A phenylalanine on a β-strand marks the centre of this site on NADH-quinone oxidoreductase subunit C from a Candidatus Bathyarchaeota archaeon. The starting design, an 83-residue minibinder, lay across it. All structures and binding effects described here were inferred by computation, and none was observed experimentally.

Target sequence: MIEVLNSLRDLLGSDLFDFYRDRYGRYYLLTKAERILDVVGLIVKFDGRFIALSANDLGSLGFELIYHFDFSGFGEPHVVSIKVRVSRENPVIKSIVNIVEAANWAEREIMELMGVKFEGHPDPRRLFLPYAWPKEEVA

Starting binder sequence: DDDEVDVFERVLARFTDEEIAEYVAERVRRLQEALERAEREAADGDEEAEEDILIIEFLFEQLRNAPPSAFATVLRRIDRFLQ

Predicted complex (target, then binder):
Amino acid sequence: MIEVLNSLRDLLGSDLFDFYRDRYGRYYLLTKAERILDVVGLIVKFDGRFIALSANDLGSLGFELIYHFDFSGFGEPHVVSIKVRVSRENPVIKSIVNIVEAANWAEREIMELMGVKFEGHPDPRRLFLPYAWPKEEVA
Amino acid sequence: DDDEVDVFERVLARFTDEEIAEYVAERVRRLQEALERAEREAADGDEEAEEDILIIEFLFEQLRNAPPSAFATVLRRIDRFLQ
């Protein structure tokens, strides 16, 4: 765990805006939305596994996206969560699906609920064409 | 800019420069004590203490480099750690 946290701190440098642990032992790092691919790439290099993507509406301050990763390969859960913020006026961030395919549904859900655009996100209908459940047929 | 900065600015407006310096000095002292404790515990093999050292180092860096507009945010992060 220390090696992952050290590497994230070194990667981000002055782009690391907050770094803390909650009362459940889960780590949080806040950085620029533009750094998300760099961070996720490093996390995957350490065998981190995507758990979930959540979002908070910050009102006029925009949206906060929280990417949750697990490093439980050592027998105990170790959660590191990456927080980024996007403006309400231009709520855009690069999709991580090309690095972490498991994020596909989570990014789609956030797009539909919050209106955040994930650049480079594959069209879900293209991924599930023969087995697609009816969605957007009535928009 | 953000809500955290605005809160700090309102709090600071209620204090003299000497009170602000004393408030910061007290947080620095408590962080240094926490660092020394974590270093002893890490030397005894405490893995969480090793991770605490990383967080404390981050907080000192924030305090050293923060512009005045960010002091409230940094101090709040320090208090979050010390609680």

That phenylalanine, Phe19 of the target, was covered by Leu54, Ile55 and Phe58 from the binder's third helix. Acidic residues on the same helix paired with target Arg9 and Arg21, while Arg77 and Arg80 on the fourth helix paired with target Asp18. Each mutant was made from the running best, initially the starting design, and compared with it. All substitutions were in the binder.

## Mutant 1: Phe58→Tyr

Scored against the target, Phe58→Tyr gave a predicted loss in affinity. The original ring rested on target Leu16, Asp18 and Phe19. Tyrosine kept those contacts and added hydrogen bonds to the backbone of Leu16, Phe17 and Asp18. These may not have repaid the cost of taking a hydroxyl out of water.

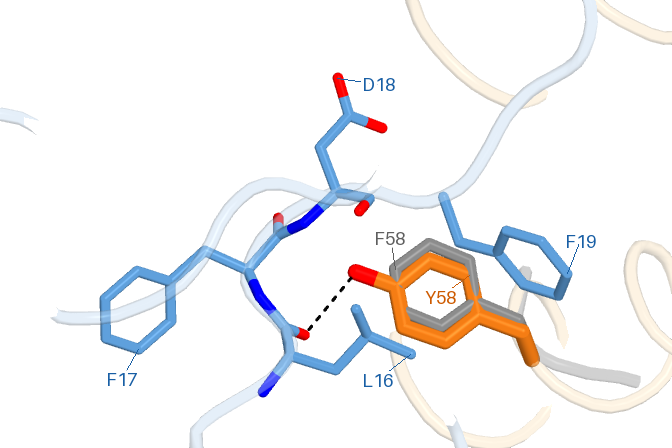
Phe58→Tyr beside target Leu16, Phe17, Asp18 and Phe19, with the old side chain gray, the new one orange and the target's residues blue. The close-ups each come from a single predicted structure, whose polar contacts are dashed; a bond that most other predictions lack is treated as absent in the text.

## Mutant 2: Glu50→Ile

When Glu50→Ile was introduced, modelled binding weakened. Both side chains lay against Ile2 in the target's helix, so the contacts did not explain the loss. An apparently better hydrophobic match found no new partner.

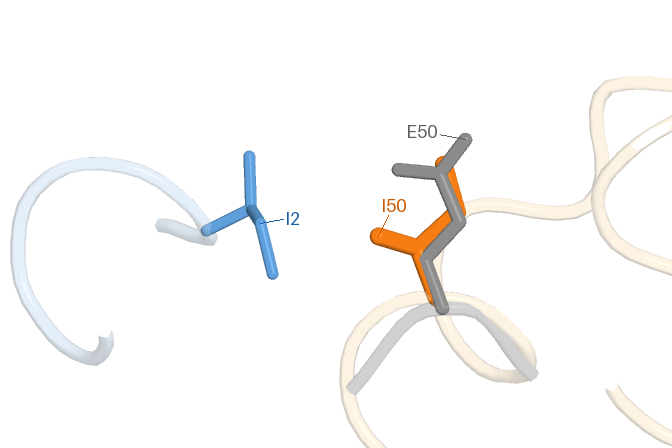
Glu50→Ile next to target Ile2.

## Mutant 3: Asp52→Trp

The Asp52→Trp mutant was predicted to engage the target about as strongly as the running best did. A salt bridge to target Arg21 gave way to contact between that arginine and the indole ring. Aromatic rings associate well with arginine, so one interaction may have compensated for the other. Asp52 was retained.

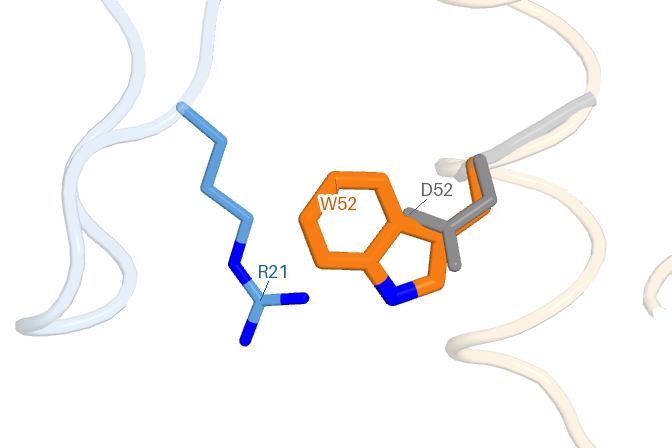
Asp52→Trp with target Arg21.

## Mutant 4: Glu51→Met/Phe58→Ile

The computed grip of the Glu51→Met/Phe58→Ile mutant loosened sharply, and it could not be placed reliably on the target. Glu51 had touched target Met1, Ile2 and Leu5 and hydrogen-bonded to Tyr27. Methionine could not reproduce that bond, and isoleucine lacked the broad ring of Phe58. Their effects could not be separated.

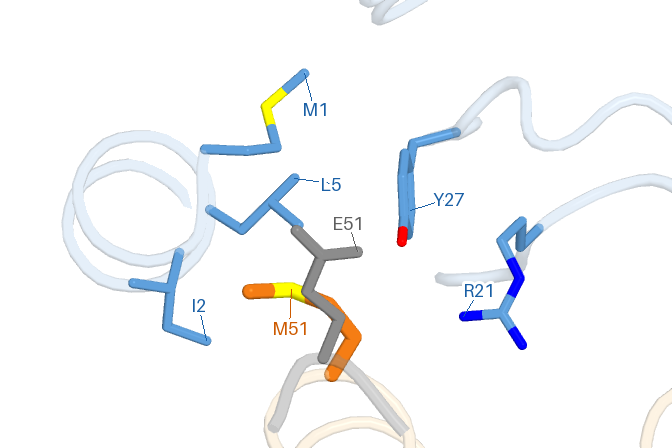
Glu51→Met near target Met1, Ile2, Leu5, Arg21 and Tyr27, with the mutant laid onto the earlier design's pose.

## Mutant 5: Glu51→Asp

For Glu51→Asp, the computed verdict was inconsequential. The shorter acid still reached target Met1, Leu5 and Tyr27 and kept the hydrogen bond to Tyr27. It exchanged packing against Ile2 for a bond to that residue's backbone. The full length of glutamate seemed unnecessary, although the running best stayed unchanged.

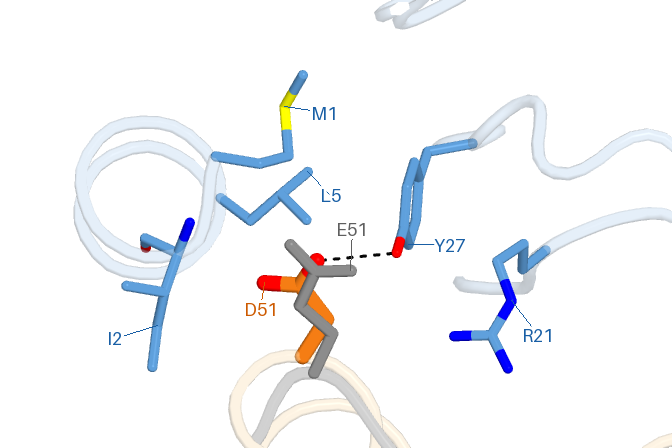
Glu51→Asp among target Met1, Ile2, Leu5, Arg21 and Tyr27.

## Mutant 6: Glu48→Leu/Phe58→Val

Following Glu48→Leu/Phe58→Val, the complex was predicted to be far less stable, with no dependable binding geometry. Leucine removed the charge that had paired with target Arg21, while valine offered much less surface to Leu16, Asp18 and Phe19. Either change could have contributed.

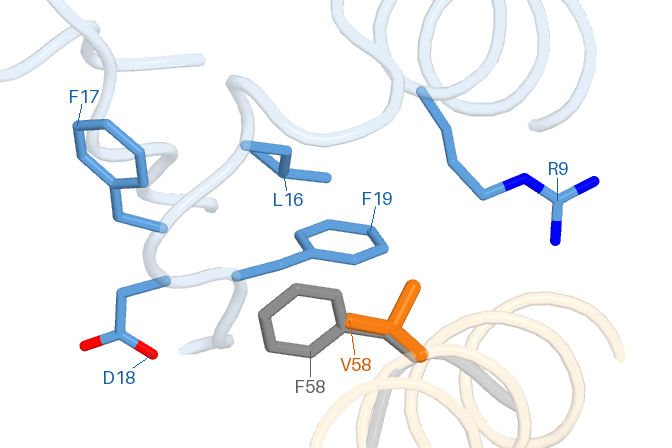
Phe58→Val near target Arg9, Leu16, Phe17, Asp18 and Phe19, superimposed on the earlier design's pose.

## Mutant 7: Asp52→Pro

Against the target, Asp52→Pro showed a large computed loss in affinity, leaving the binder's position uncertain. Losing the salt bridge to target Arg21 was an unlikely explanation, since tryptophan had been tolerated. Proline lacks a backbone amide hydrogen and probably distorted the third helix, which carried most of the interface.

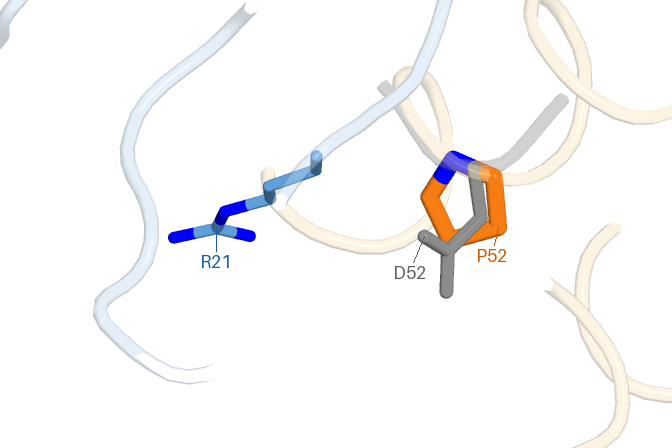
Asp52→Pro beside target Arg21.

## Mutant 8: Phe58→His

With Phe58→His in the binder, predicted binding weakened greatly, and no convincing arrangement emerged. Histidine is aromatic, but smaller and more polar than phenylalanine. Together with the tyrosine result, this suggested that the patch around target Leu16 and Phe19 preferred a wholly nonpolar ring.

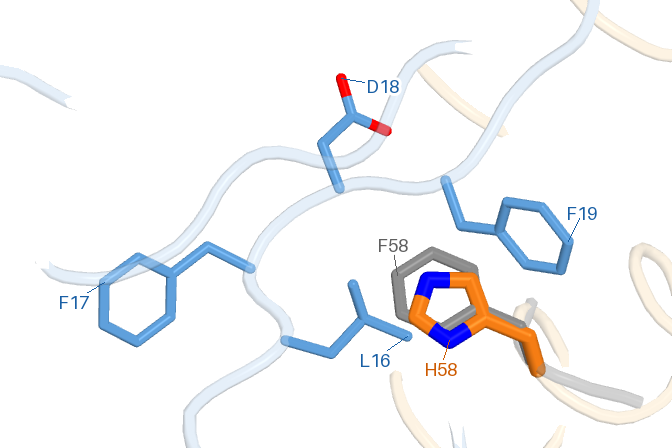
Phe58→His overlaid on the earlier design's pose, with target Leu16, Phe17, Asp18 and Phe19.

## Mutant 9: Leu54→Tyr/Ile55→Val

The Leu54→Tyr/Ile55→Val mutant was expected to engage the target far less strongly than the running best did, and its placement was unresolved. Leu54 had fitted among target Ile2, Leu5, Asn6 and Phe19, and Ile55 against Phe19, Tyr20 and Tyr27. Tyrosine may have crowded the first space, or valine underfilled the second.

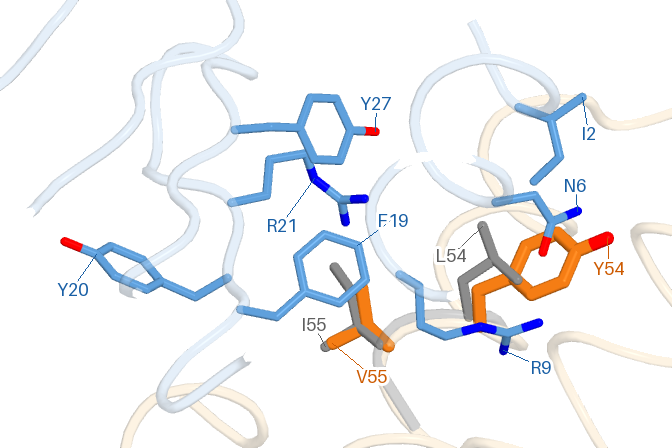
Leu54→Tyr/Ile55→Val laid onto the earlier design's pose, near target Ile2, Asn6, Arg9, Phe19, Tyr20, Arg21 and Tyr27.

## Mutant 10: Ile55→Tyr/Arg77→Asn

The modelled grip of Ile55→Tyr/Arg77→Asn loosened severely, leaving no trustworthy complex. Tyrosine brought a bulky ring to a position already against target Phe19, Tyr20 and Tyr27. Asparagine gave up the salt bridge to Asp18 and may have been too short to bond to the Phe17 backbone. Neither substitution was tested alone.

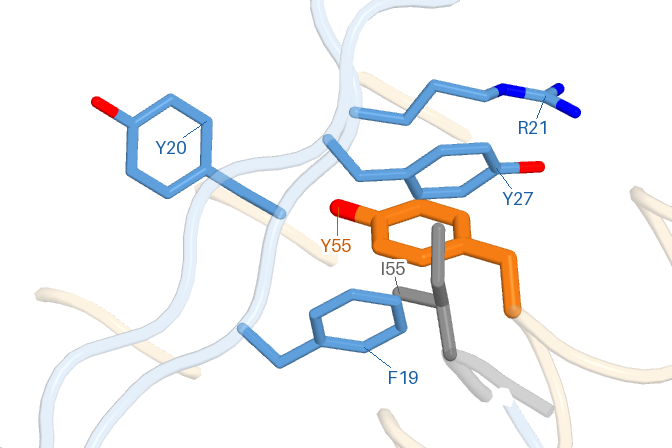
Ile55→Tyr with target Phe19, Tyr20, Arg21 and Tyr27.

## Mutant 11: Glu19→Gln

The predicted verdict on Glu19→Gln was beneficial, and this mutant became the running best. The residue, on the binder's second helix, had no lasting contact with the target in either form.

Elsewhere, binder Leu54 traded target Asn6 for Arg9, Ile55 reached Arg21, Arg77 reached Tyr20, and Glu48 lost its hold on Arg21. Removing a negative charge may have acted indirectly, but the contacts offered no clear cause.

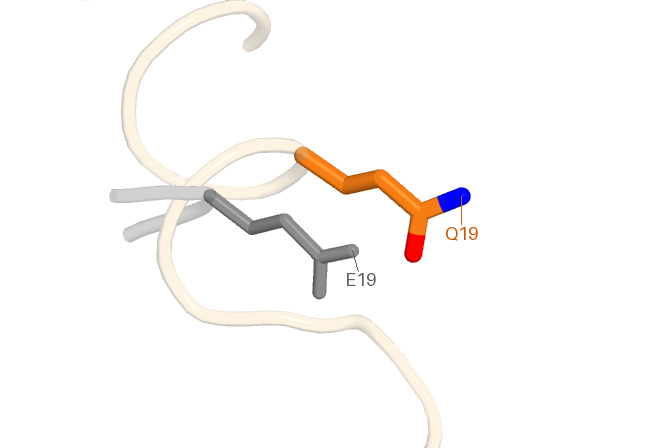
Glu19→Gln in the binder, with no target residue close enough to be drawn.

## Mutant 12: Glu51→Arg/Phe58→His

After Glu51→Arg/Phe58→His, the computed complex was much less stable and had no well-defined geometry. Arginine put a long, positive side chain where glutamate had bonded to target Tyr27, not far from Arg21. However, His58 alone had caused a large loss in the starting design, so little could be concluded about Arg51.

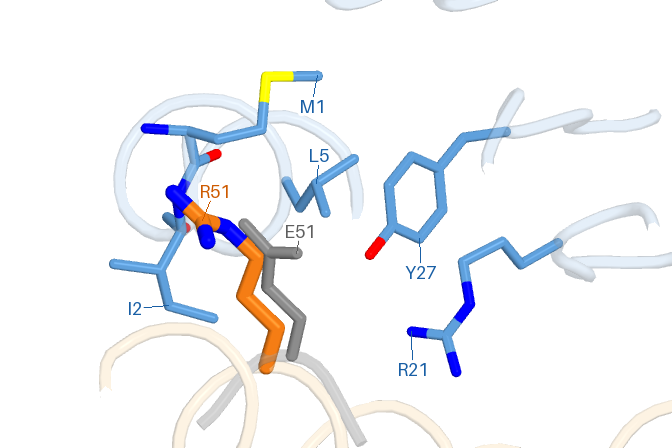
Glu51→Arg superimposed on the earlier design's pose, with target Met1, Ile2, Leu5, Arg21 and Tyr27.

## Mutant 13: Phe58→Tyr/Arg77→Gln

Scoring Phe58→Tyr/Arg77→Gln against the target predicted a loss in affinity. Tyr58 again bonded to the backbone from target Leu16 to Asp18. Arg77 had paired with Asp18 and touched Tyr20, while lying near the like-charged target Lys83. Glutamine instead hydrogen-bonded to Asp18 and the Phe17 backbone.

Binder Glu48 and Arg80 regained their salt bridges, and Leu54 returned to target Asn6. Since Tyr58 had been unfavorable alone, the loss could not be assigned to Gln77.

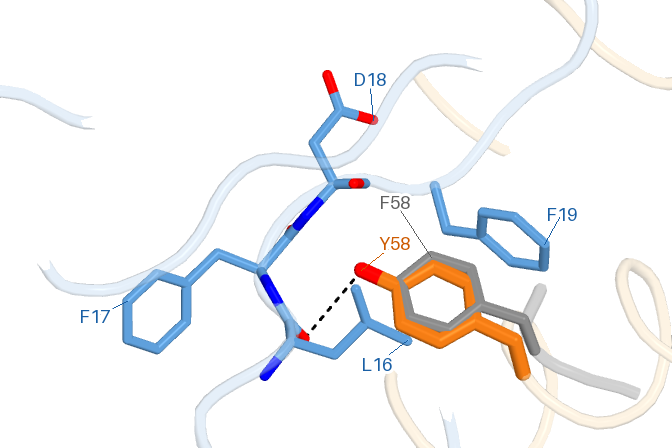
Phe58→Tyr against target Leu16, Phe17, Asp18 and Phe19.

## Mutant 14: Glu48→Leu

When Glu48→Leu was introduced alone, expected binding stayed about the same, and the substitution was not kept. Glu48 had no persistent partner in the running best, and leucine only grazed target Arg21. This pointed toward Val58 as the problem in mutant 6, although the two backgrounds differed.

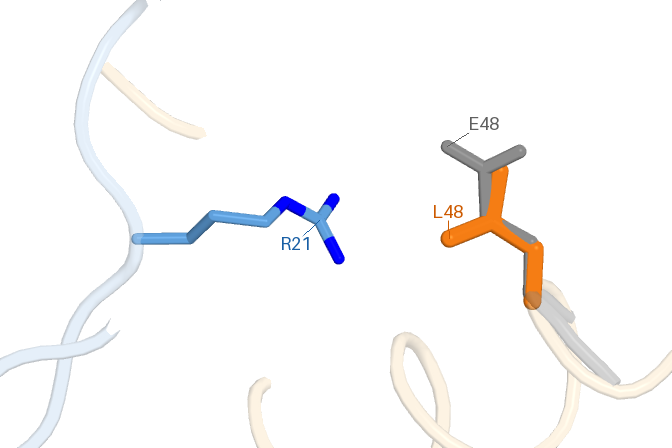
Glu48→Leu near target Arg21.

## Mutant 15: Glu50→Asp/Ile55→Pro

The Glu50→Asp/Ile55→Pro mutant engaged the target far less strongly in the prediction than the running best did, with no credible docked position. Aspartate shortened the side chain facing target Ile2. Proline replaced one that had met Phe19, Arg21 and Tyr27, and could also have bent the helix. It was the likelier cause, though this was not isolated.

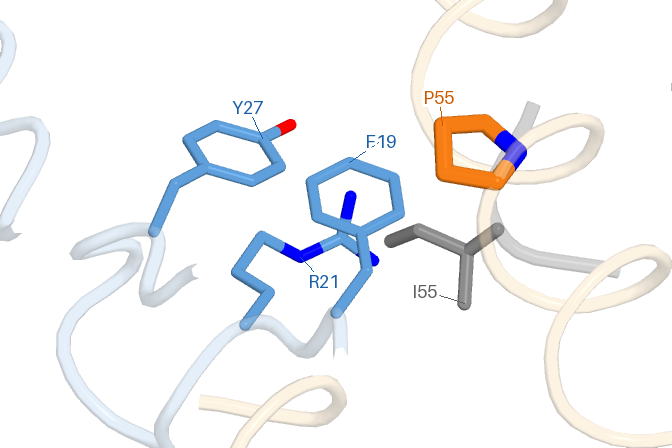
Ile55→Pro laid onto the earlier design's pose, beside target Phe19, Arg21 and Tyr27.

## Mutant 16: Glu47→Gln

The predicted grip of the Glu47→Gln mutant neither tightened nor loosened. Glu47, on the third helix, had touched target Ile2 and hydrogen-bonded to the backbone of Met1 and Ile2. Glutamine maintained none of this, suggesting that these bonds to the chain's end were worth little. Glu47 stayed.

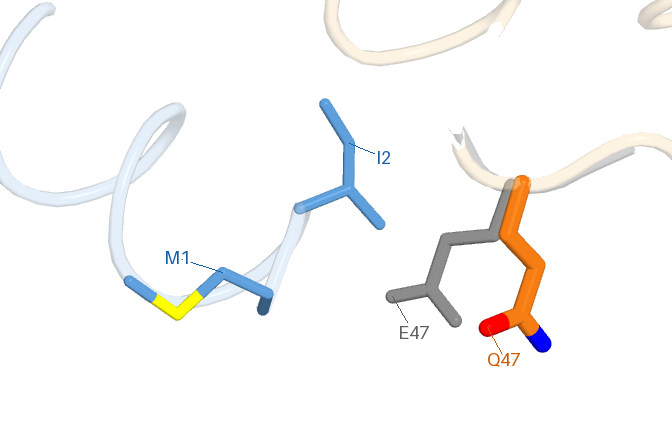
Glu47→Gln by target Met1 and Ile2.

## Mutant 17: Glu51→Ala

For Glu51→Ala, the modelled verdict was beneficial, and the substitution joined Gln19 in the running best. Alanine still touched target Tyr27 but gave up the hydrogen bond to it and the contacts with Met1, Ile2 and Leu5. Holding a carboxylate against this largely nonpolar surface may have cost more than the bond returned, which would also explain why aspartate had brought no gain.

Binder Glu48 recovered its salt bridge to target Arg21, and Leu54 moved from Arg9 back to Asn6. Ile55 lost contact with Arg21, and Arg77 with Tyr20.

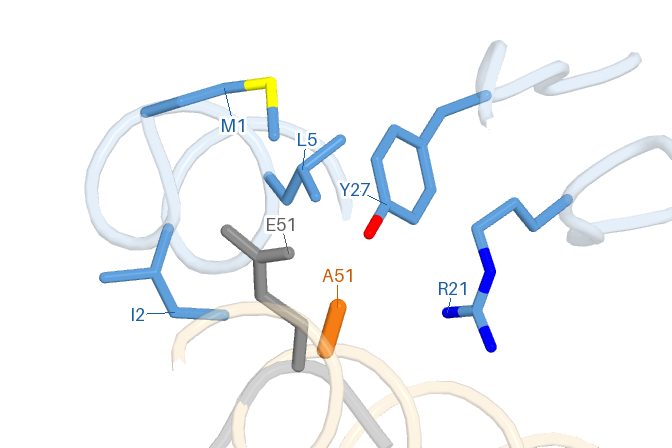
Glu51→Ala among target Met1, Ile2, Leu5, Arg21 and Tyr27.

## Mutant 18: Thr73→Glu/Arg77→Gln

Following Thr73→Glu/Arg77→Gln, the complex was predicted to be more stable, and both substitutions were carried forward. Gln77 preserved the hydrogen bond to the target's Phe17 backbone and replaced the salt bridge to Asp18 with a neutral hydrogen bond. Binder Leu54 gained packing and a backbone hydrogen bond with target Arg9.

Thr73 had made no regular contact, whereas Glu73 sat near the like charge of Asp18, an arrangement that did not explain a gain. Neither substitution could be credited alone.

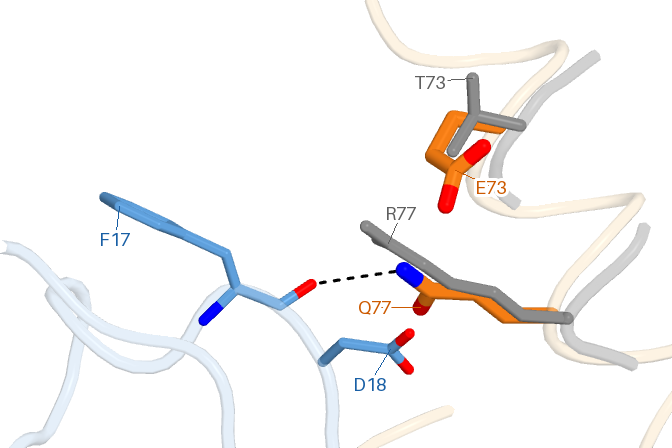
Thr73→Glu/Arg77→Gln with target Phe17 and Asp18.

## Mutant 19: Gln77→Glu

Scored against the target, Gln77→Glu gave a large predicted loss in affinity. Glutamate still touched target Asp18, but the hydrogen bonds to it and to the Phe17 backbone disappeared, as did the contacts of binder Leu54 with target Arg9. The two side chains are nearly identical in shape, so the loss probably came from replacing a hydrogen-bond donor with a charge that repelled Asp18.

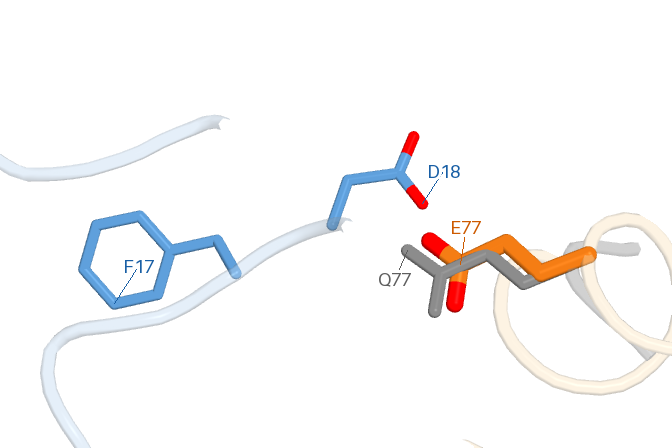
Gln77→Glu facing target Phe17 and Asp18.

## What the predictions favor

The best design overall was mutant 18, carrying Glu19→Gln/Glu51→Ala/Thr73→Glu/Arg77→Gln. It was predicted to bind far better than the starting design, with a confidently modelled interface.

Final binder sequence: DDDEVDVFERVLARFTDEQIAEYVAERVRRLQEALERAEREAADGDEEAEADILIIEFLFEQLRNAPPSAFAEVLRQIDRFLQ

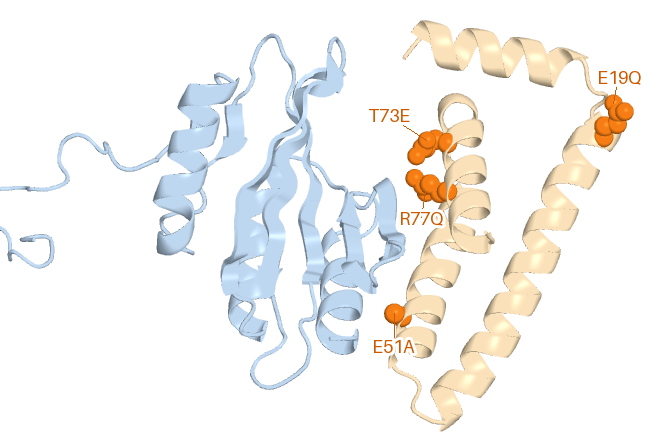
The whole final complex, with the target pale blue, the binder pale orange and the side chains that differ from the start as orange spheres.

The predictions favored an intact helix presenting Leu54, Ile55 and Phe58 to the surface around target Phe19. Phenylalanine beat both more polar rings at binder position 58. The evidence for Leu54 and Ile55 was less direct, since they were changed only in double mutants. Position 51, facing target Tyr27, did better with a small nonpolar side chain than with an acid. Position 77 suited a hydrogen-bond donor able to reach target Asp18 and the Phe17 backbone.

Salt bridges surrounded this core, joining binder Glu48 and Asp52 to target Arg21, Glu57 to target Arg9, and Arg80 to target Asp18. Positions 48 and 52 each tolerated an uncharged replacement, while Glu57 and Arg80 went untested. The changes to avoid, by these predictions, were proline within the third helix, isoleucine at position 50, polar rings and probably smaller aliphatic side chains at 58, and a negative charge at 77.